# Nanobody edits against an XRE family transcriptional regulator

The target is a DNA-binding XRE family transcriptional regulator from Phyllobacteriaceae.

Target sequence: MRLRSVFARNLRLLRQATGLSQEQLADLAGLDRNYVGKLEREENSPTVDTLEVLALALQVDVEKLIRRNGP

Starting nanobody, numbered sequentially along its chain: DVQLVESGGGLVQPGGSLRLSCAASGFTVSDYNMGWFRQAPGKEREFIGAILKGGGKTFYAVSEWGRFTISRDNSKNTLYLQMNSLRPEDTAVYYCAAGRRRAIVQAEFYDYWGQGTLVTVSS

Predicted structure:
């Protein structure tokens, strides 16, 4: 599985575990309101800085976002 | 008219604890997202954690899990940072910040900042 697909899957699972919508997570992380949705649909590849702010907003270690065998 | 004043910093031995205070004036702390940041010499300002306006949900940087607790006392209009199990790496100037935007993890989304309080952890 490509890393972008691993990230998109893990992002969705971690976000859903928090109960946050895509827009709510984007708001907390200071990202454009549609950007989390684009990431989960694999329409964009995240920057390292994007990974960092998403991990902070989700309260997880950043490695969970790219962990191949699940978050 | 808006002011944030940190206090409670000082010298502490490794393994020790400190409680930092951030007294706010000119606004009600529960109406703002309140954050704690720190900056060690020669490093970028680092997010520690935040408490959201209203219901007071807390968020923490992963590196601080289990050691730091953010709280607020609305009757005293004051934000607190309880720091336990302090290490030399925690030596920094600690800042409180307030913002109205939903973004909480990036310093640029906080509108008001205190002047900071120095915490030195040394053996």
């Amino acid at each position: 599985m490509r890393l972008r697909s691993v990230f998109a899957r893990n992002l969705r699972l971690l976000r859903q575990a928090t109960g946050l919508s895509q827009e709510q997570l984007a708001d907390l992380a200071g990202l454009d309101r549609n950007y989390v949705g684009k990431l989960e649909r694999e329409e964009n590849s995240p920057t390292v800085d994007t990974l960092e702010v998403l991990a902070l907003a989700l309260q997880v270690d950043v490695e969970k976002l790219i962990r191949r065998n699940g978050p | 008219d808006v002011q944030l004043v940190e206090s409670g910093g000082g010298l502490v031995q490794p393994g020790g604890s400190l409680r930092l205070s951030c007294a706010a004036s000119g606004f009600t702390v529960s109406d703002y997202n309140m954050g704690w940041f720190r900056q060690a010499p020669g490093k970028e300002r680092e997010f520690i954690g935040a408490i959201l306006k209203g219901g007071g949900k807390t968020f923490y940087a992963v590196s601080e899990w289990g050691r730091f607790t953010i709280s607020r006392d609305n009757s005293k209009n004051t934000l607190y940072l309880q720091m336990n199990s302090l290490r030399p790496e925690d030596t920094a100037v600690y800042y409180c910040a307030a913002g109205r935007r939903r973004a909480i993890v990036q310093a640029e989304f906080y509108d008001y900042w205190g002047q900071g309080t120095l915490v030195t952890v040394s053996s």

All structures and binding effects here are computed estimates, and none has been tested by experiment.

## Design 1: F59L

What happens when the binder's Phe59, in CDR2, becomes leucine?

Prediction: F59L gives weaker predicted binding than the start. Phe59 rests against target Leu28 and Gln59, whereas the leucine variant cannot be placed reliably on the target. Leucine is also hydrophobic, so the ring's broad, flat shape probably matters. The starting sequence remains the working design.

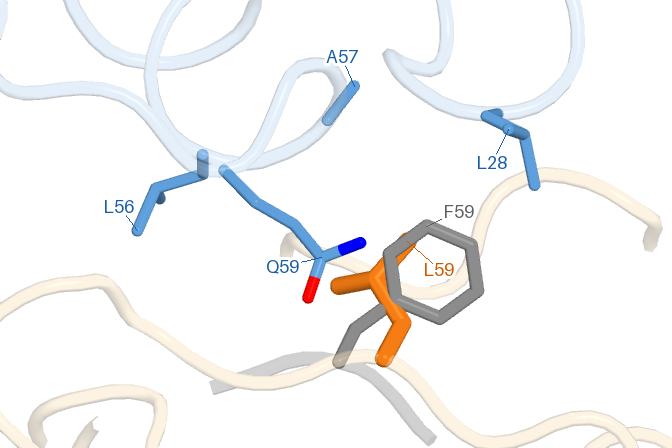
F59L beside target Leu28, Leu56, Ala57 and Gln59, with the old side chain gray, the new one orange and target residues blue. Here and below, any dashes link polar atoms that lie close in one sampled model; only those that persist from model to model count as bonds in the text.

## Design 2: V29F+S30I

How does the binder fare with phenylalanine and isoleucine replacing its CDR1 residues Val29 and Ser30?

Prediction: V29F+S30I raises predicted affinity, and both edits enter the working design. Neither position makes lasting contact with the target before or after, and binder Arg102 loses its packing and salt bridge with target Asp27. The contacts do not explain the gain, which might come from a change in loop shape.

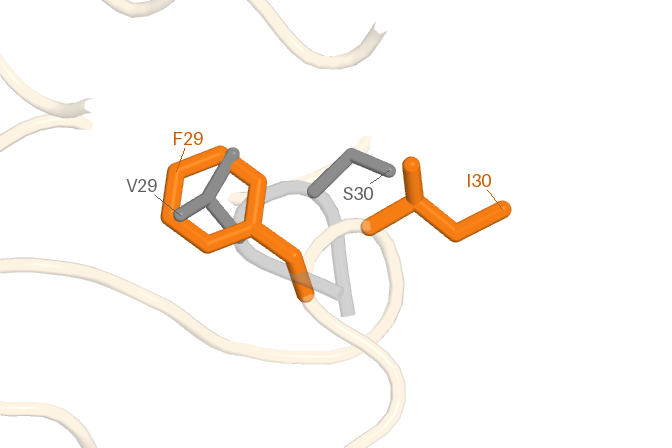
V29F+S30I, with no target residue close enough to draw.

## Design 3: F59E

What does glutamate do in place of binder Phe59?

Prediction: F59E is expected to hurt badly. The ring that lies against target Leu28 and Gln59 is gone, and no dependable binding arrangement emerges. Burying a charge beside a leucine is costly, which may explain why glutamate does more damage than leucine here.

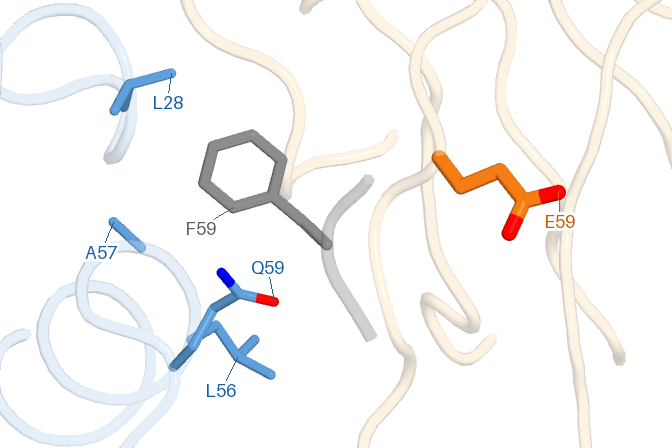
F59E laid onto the earlier design's pose, near target Leu28, Leu56, Ala57 and Gln59.

## Design 4: A103Y

What follows from changing binder Ala103, in CDR3, to tyrosine?

Prediction: With A103Y, predicted affinity falls sharply. The backbone of Ala103 hydrogen-bonds to the backbone of target Asp27, and the variant has no convincing fit. Such a bond holds the two chains close, plausibly leaving too little room for a large ring.

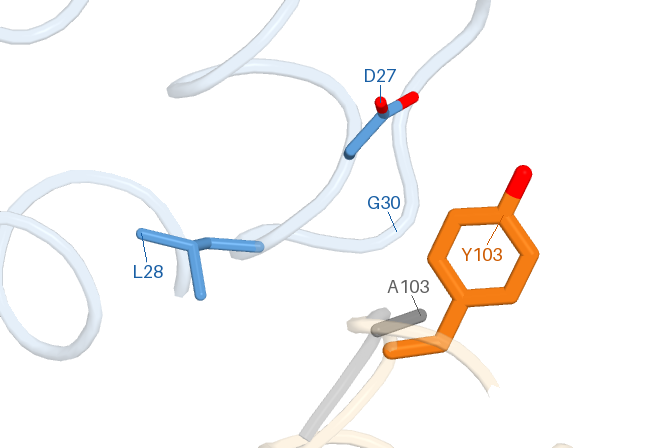
A103Y laid onto the earlier design's pose, near target Asp27, Leu28 and Gly30.

## Design 5: A103L

How does leucine compare with alanine at binder position 103?

Prediction: A103L comes out far behind the working design in the prediction. Its placement is too uncertain to tell whether the backbone bond to target Asp27 survives. Leucine has neither a ring nor a hydroxyl, so bulk is the likely problem it shares with tyrosine.

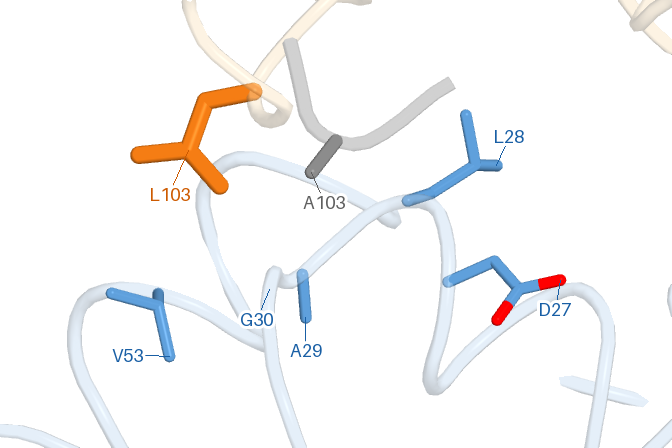
A103L with target Asp27, Leu28, Ala29, Gly30 and Val53.

## Design 6: A103D+F109Y

What if the binder's CDR3 takes aspartate for Ala103 and tyrosine for Phe109?

Prediction: Predicted binding is much weaker with A103D+F109Y. In the working design, Ala103 bonds to the backbone of target Asp27 and Phe109 covers target Gly30, while the variant yields no trustworthy complex. The new aspartate may repel Asp27, or the hydroxyl may fit poorly, but this design cannot separate the two.

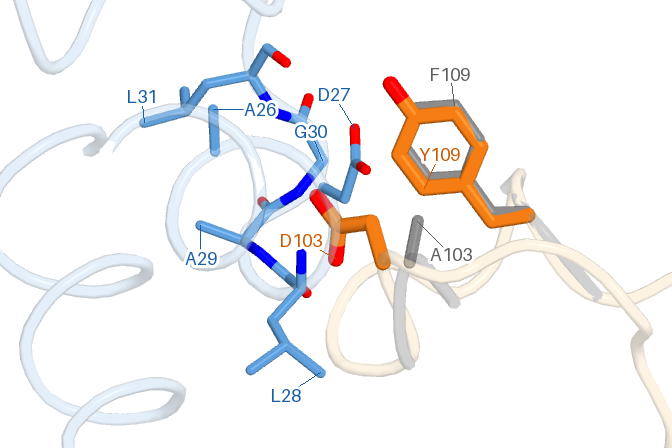
A103D+F109Y laid onto the earlier design's pose, beside target Ala26 through Leu31.

## Design 7: G99T

What is the effect of threonine in place of binder Gly99, early in CDR3?

Prediction: G99T is expected to help and joins the working design. Neither residue touches the target consistently, but binder Arg102 regains its packing and salt bridge with target Asp27. Threonine allows fewer backbone shapes than glycine, so it may steady the loop in a form that suits the site.

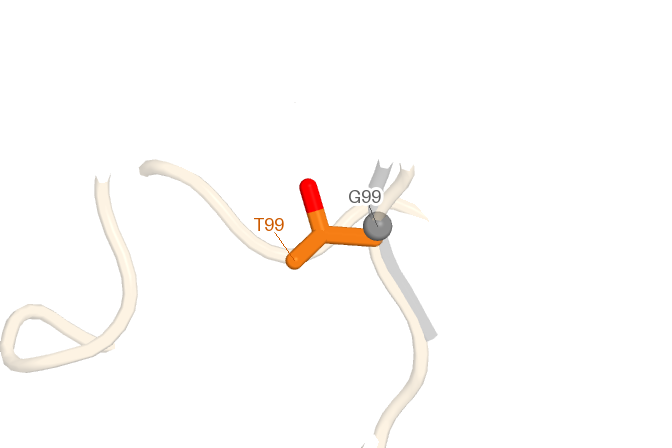
G99T, with no target residue within drawing range.

## Design 8: I30S

What happens when binder Ile30 returns to serine?

Prediction: I30S leaves predicted binding about the same, and the working design keeps Ile30. Neither side chain engages the target steadily. This suggests that Phe29 supplies most of the gain from V29F+S30I, although the comparison now also includes Thr99.

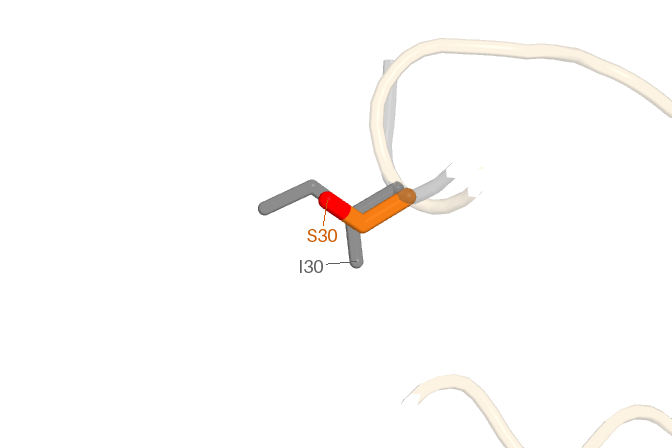
I30S, with no target residue near enough to show.

## Design 9: V105W+Q106F

How do tryptophan and phenylalanine fare in place of binder Val105 and Gln106 in CDR3?

Prediction: V105W+Q106F lowers predicted affinity steeply. Val105 nestles among target Ala29, Val53, Leu56 and Ala57, while Gln106 touches Val53 and hydrogen-bonds to the Ala29 backbone. The variant cannot be positioned with any certainty. This patch is hydrophobic, but two large rings probably overfill it, and neither edit can be blamed alone.

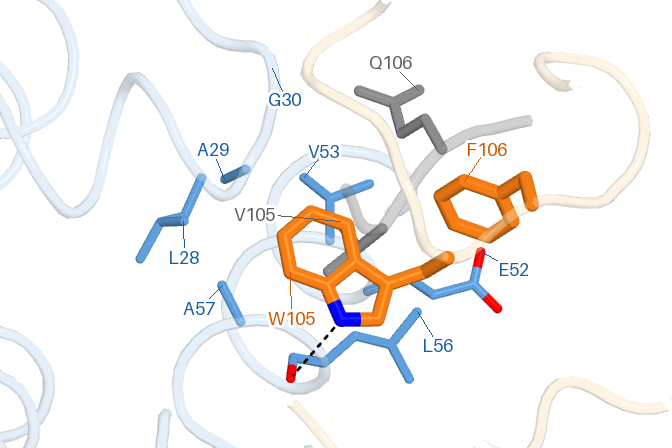
V105W+Q106F among target residues including Ala29, Val53, Leu56 and Ala57.

## Design 10: T58K+R102V

What results from putting lysine at binder Thr58 in CDR2 and valine at Arg102 in CDR3?

Prediction: T58K+R102V is expected to hurt severely. Thr58 only grazes target Gln59, whereas Arg102 lies against target Asp27 and forms a salt bridge with it. No reliable complex emerges after the edits. Valine cannot make that bridge, but Design 2 improves without it, so its loss may not be the whole cause and lysine may contribute.

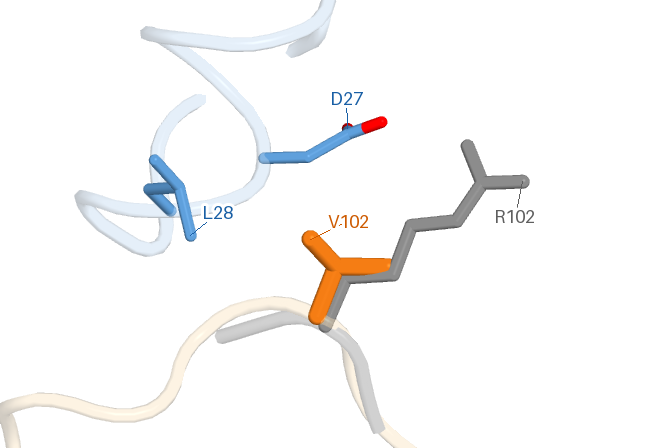
The R102V edit beside target Asp27 and Leu28.

## Design 11: E108K

What does reversing the charge of binder Glu108, in CDR3, do?

Prediction: Predicted binding is stronger with E108K, which is carried into the working design. Neither glutamate nor lysine holds a contact with the target, so direct interactions do not account for the result. A more positive loop may be better suited to a site containing the acidic target residues Asp27 and Asp61.

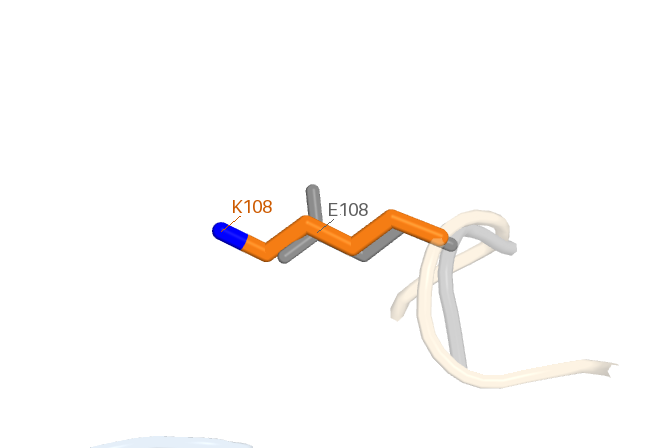
E108K, with no target residue close enough to draw.

## Design 12: L52F

How does phenylalanine do in place of binder Leu52 in CDR2?

Prediction: L52F comes out behind in the prediction. Leu52 has no regular target contact, and the new ring just brushes target Leu28. Binder Phe59 gains contacts with target Leu56 and Ala57, but binder Phe47, Val62 and Arg102 lose their packing against target Leu56, Asp61 and Asp27, respectively. The ring seems to shift the interface at a net cost.

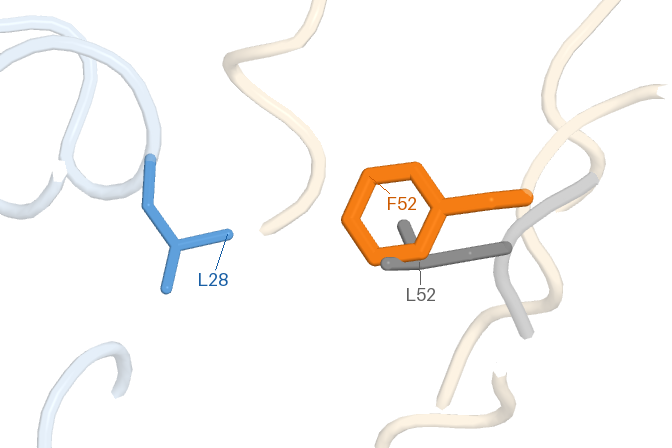
L52F beside target Leu28.

## Design 13: Y32F

What happens when binder Tyr32, in CDR1, loses its hydroxyl to become phenylalanine?

Prediction: Predicted affinity is essentially unchanged by Y32F, and Tyr32 stays. Neither ring has a persistent contact with the target, so the hydroxyl appears to contribute little.

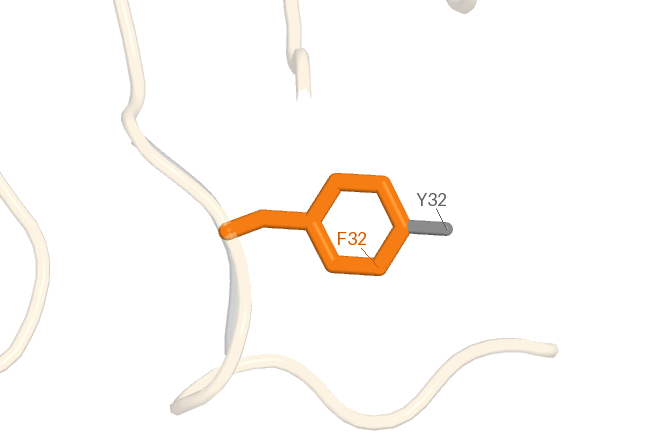
Y32F, with no target residue near enough to show.

## Design 14: Q106L

How does leucine compare with glutamine at binder position 106?

Prediction: Q106L comes out about level in the prediction, so Gln106 stays. Leucine keeps the contact with target Val53 but gives up the hydrogen bond to the target's Ala29 backbone. Elsewhere, binder Phe109 reaches target Ala29, binder Val62 trades target Asp61 for Gln59, and binder Phe47 leaves target Leu56. The hydrogen bond seems dispensable, or the new packing offsets its loss.

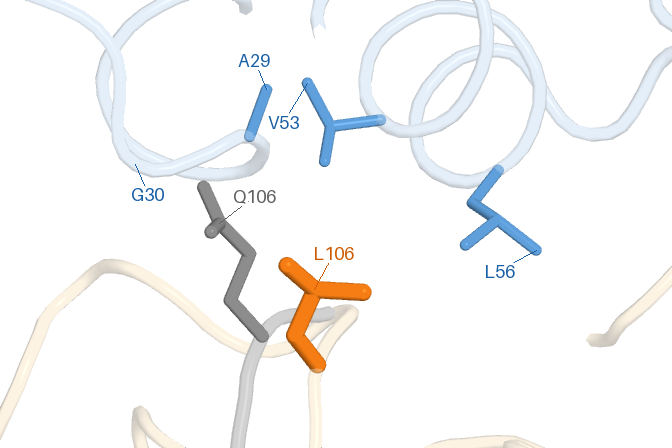
Q106L with target Ala29, Gly30, Val53 and Leu56.

## Design 15: A103D

What does aspartate do at binder Ala103 as a single edit?

Prediction: A103D makes predicted binding far weaker. Alanine bonds to the backbone of target Asp27, while the aspartate variant finds no clear placement, plausibly because it crowds the site and brings two negative charges together. This edit could therefore account for the loss in Design 6, leaving the effect of F109Y unknown.

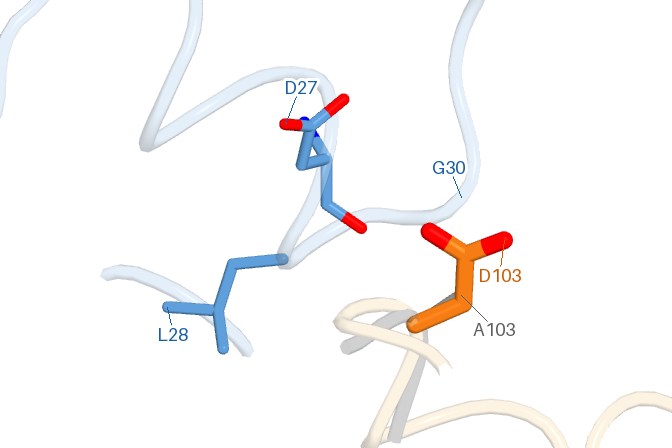
A103D near target Asp27, Leu28 and Gly30.

## Design 16: A103R+V105I

What if binder Ala103 becomes arginine and Val105 becomes isoleucine?

Prediction: Predicted affinity falls a long way with A103R+V105I. In place of alanine's backbone bond, Arg103 forms a salt bridge with target Asp27, touches Asp27 and Gly30, and hydrogen-bonds to the backbones of target Gly30 and Leu31. Ile105 meets target Leu56 and Ala57, where valine meets Ala29, Val53 and Leu56.

Meanwhile, binder Ile104 loses its backbone bond to target Leu28, and binder Arg102 stops packing against Asp27. The new contacts apparently cannot make up for a loop that has slipped out of place.

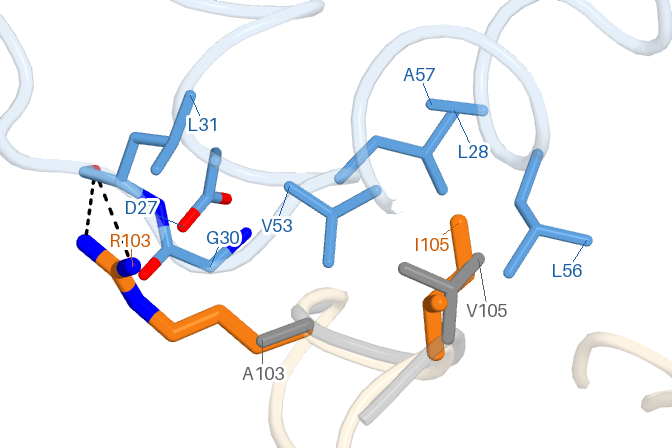
A103R+V105I with target Asp27, Leu28, Gly30, Leu31, Val53, Leu56 and Ala57.

## Design 17: A103R

How does arginine fare at binder position 103 when Val105 is kept?

Prediction: A103R is expected to hurt, though less than A103R+V105I. Arginine makes the same contacts with target Asp27, Gly30 and Leu31, and binder Gln106 gains a hydrogen bond to the Gly30 backbone. However, Asp27 again loses its backbone bond with position 103 and its packing with binder Arg102.

This time the backbone bond between binder Ile104 and target Leu28 survives. The comparison suggests that V105I adds damage of its own, at least alongside Arg103.

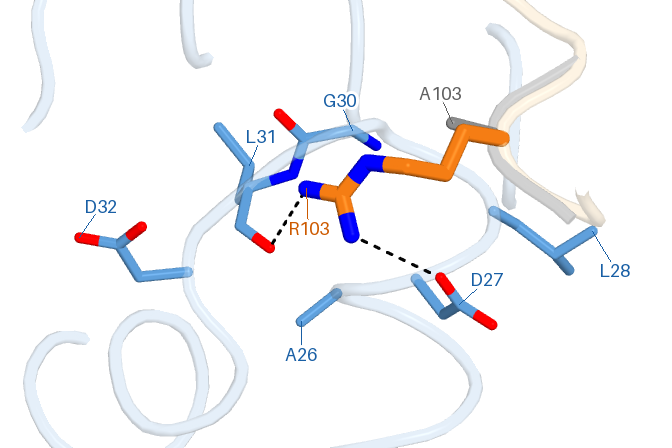
A103R with target residues including Asp27, Leu28, Gly30 and Leu31.

## Design 18: R102S+I104Y

What follows from replacing binder Arg102 with serine and Ile104 with tyrosine?

Prediction: R102S+I104Y comes out far behind in the prediction. Arg102 pairs with target Asp27, and Ile104 holds target Leu28 through both packing and a backbone hydrogen bond. The variant has no well-defined position on the target. Serine removes the charge and tyrosine may crowd Leu28, but their separate effects are unresolved.

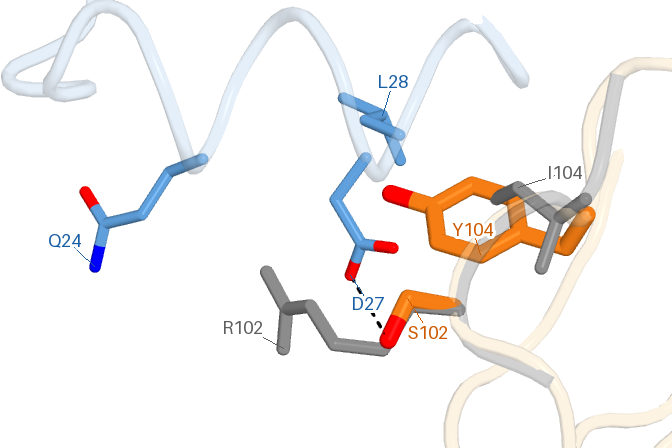
R102S+I104Y near target Gln24, Asp27 and Leu28.

## The best design: V29F+S30I+G99T+E108K

Design 11 is the best overall, with much stronger predicted binding than the start and a confidently modeled interface.

Final sequence: DVQLVESGGGLVQPGGSLRLSCAASGFTFIDYNMGWFRQAPGKEREFIGAILKGGGKTFYAVSEWGRFTISRDNSKNTLYLQMNSLRPEDTAVYYCAATRRRAIVQAKFYDYWGQGTLVTVSS

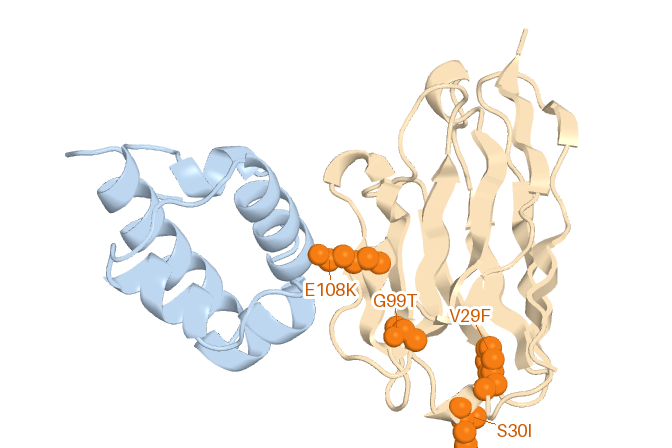
The whole final complex, with the target pale blue, the binder pale orange and the side chains of V29F+S30I+G99T+E108K as orange spheres.

## What this target wants from a binder

The predictions favor a CDR3 that lies close along target Asp27 to Gly30. Binder Ala103 and Ile104 supply backbone hydrogen bonds, and small alanine beats every replacement tried at 103. The favored loop also has positive Arg102 at target Asp27, aliphatic Ile104 at Leu28, compact Val105 among Ala29, Val53 and Leu56, and aromatic Phe109 over Gly30, although these binder positions are edited only in pairs. Position 106 accepts glutamine or leucine against target Val53.

Beside this loop, the predictions prefer aromatic Phe59 against target Leu28 and Gln59. The binder's framework residues Phe47, Tyr60, Val62 and Trp65 complete the interface at target Leu56 and Gln59 to Asp61, with no alternatives tried.

The predicted gains come from binder positions without steady target contact: Thr99, Lys108 and probably Phe29. The predictions favor keeping these while avoiding bulk or negative charge at 103, loss of the ring at 59, phenylalanine at 52, and paired large aromatics at 105 and 106.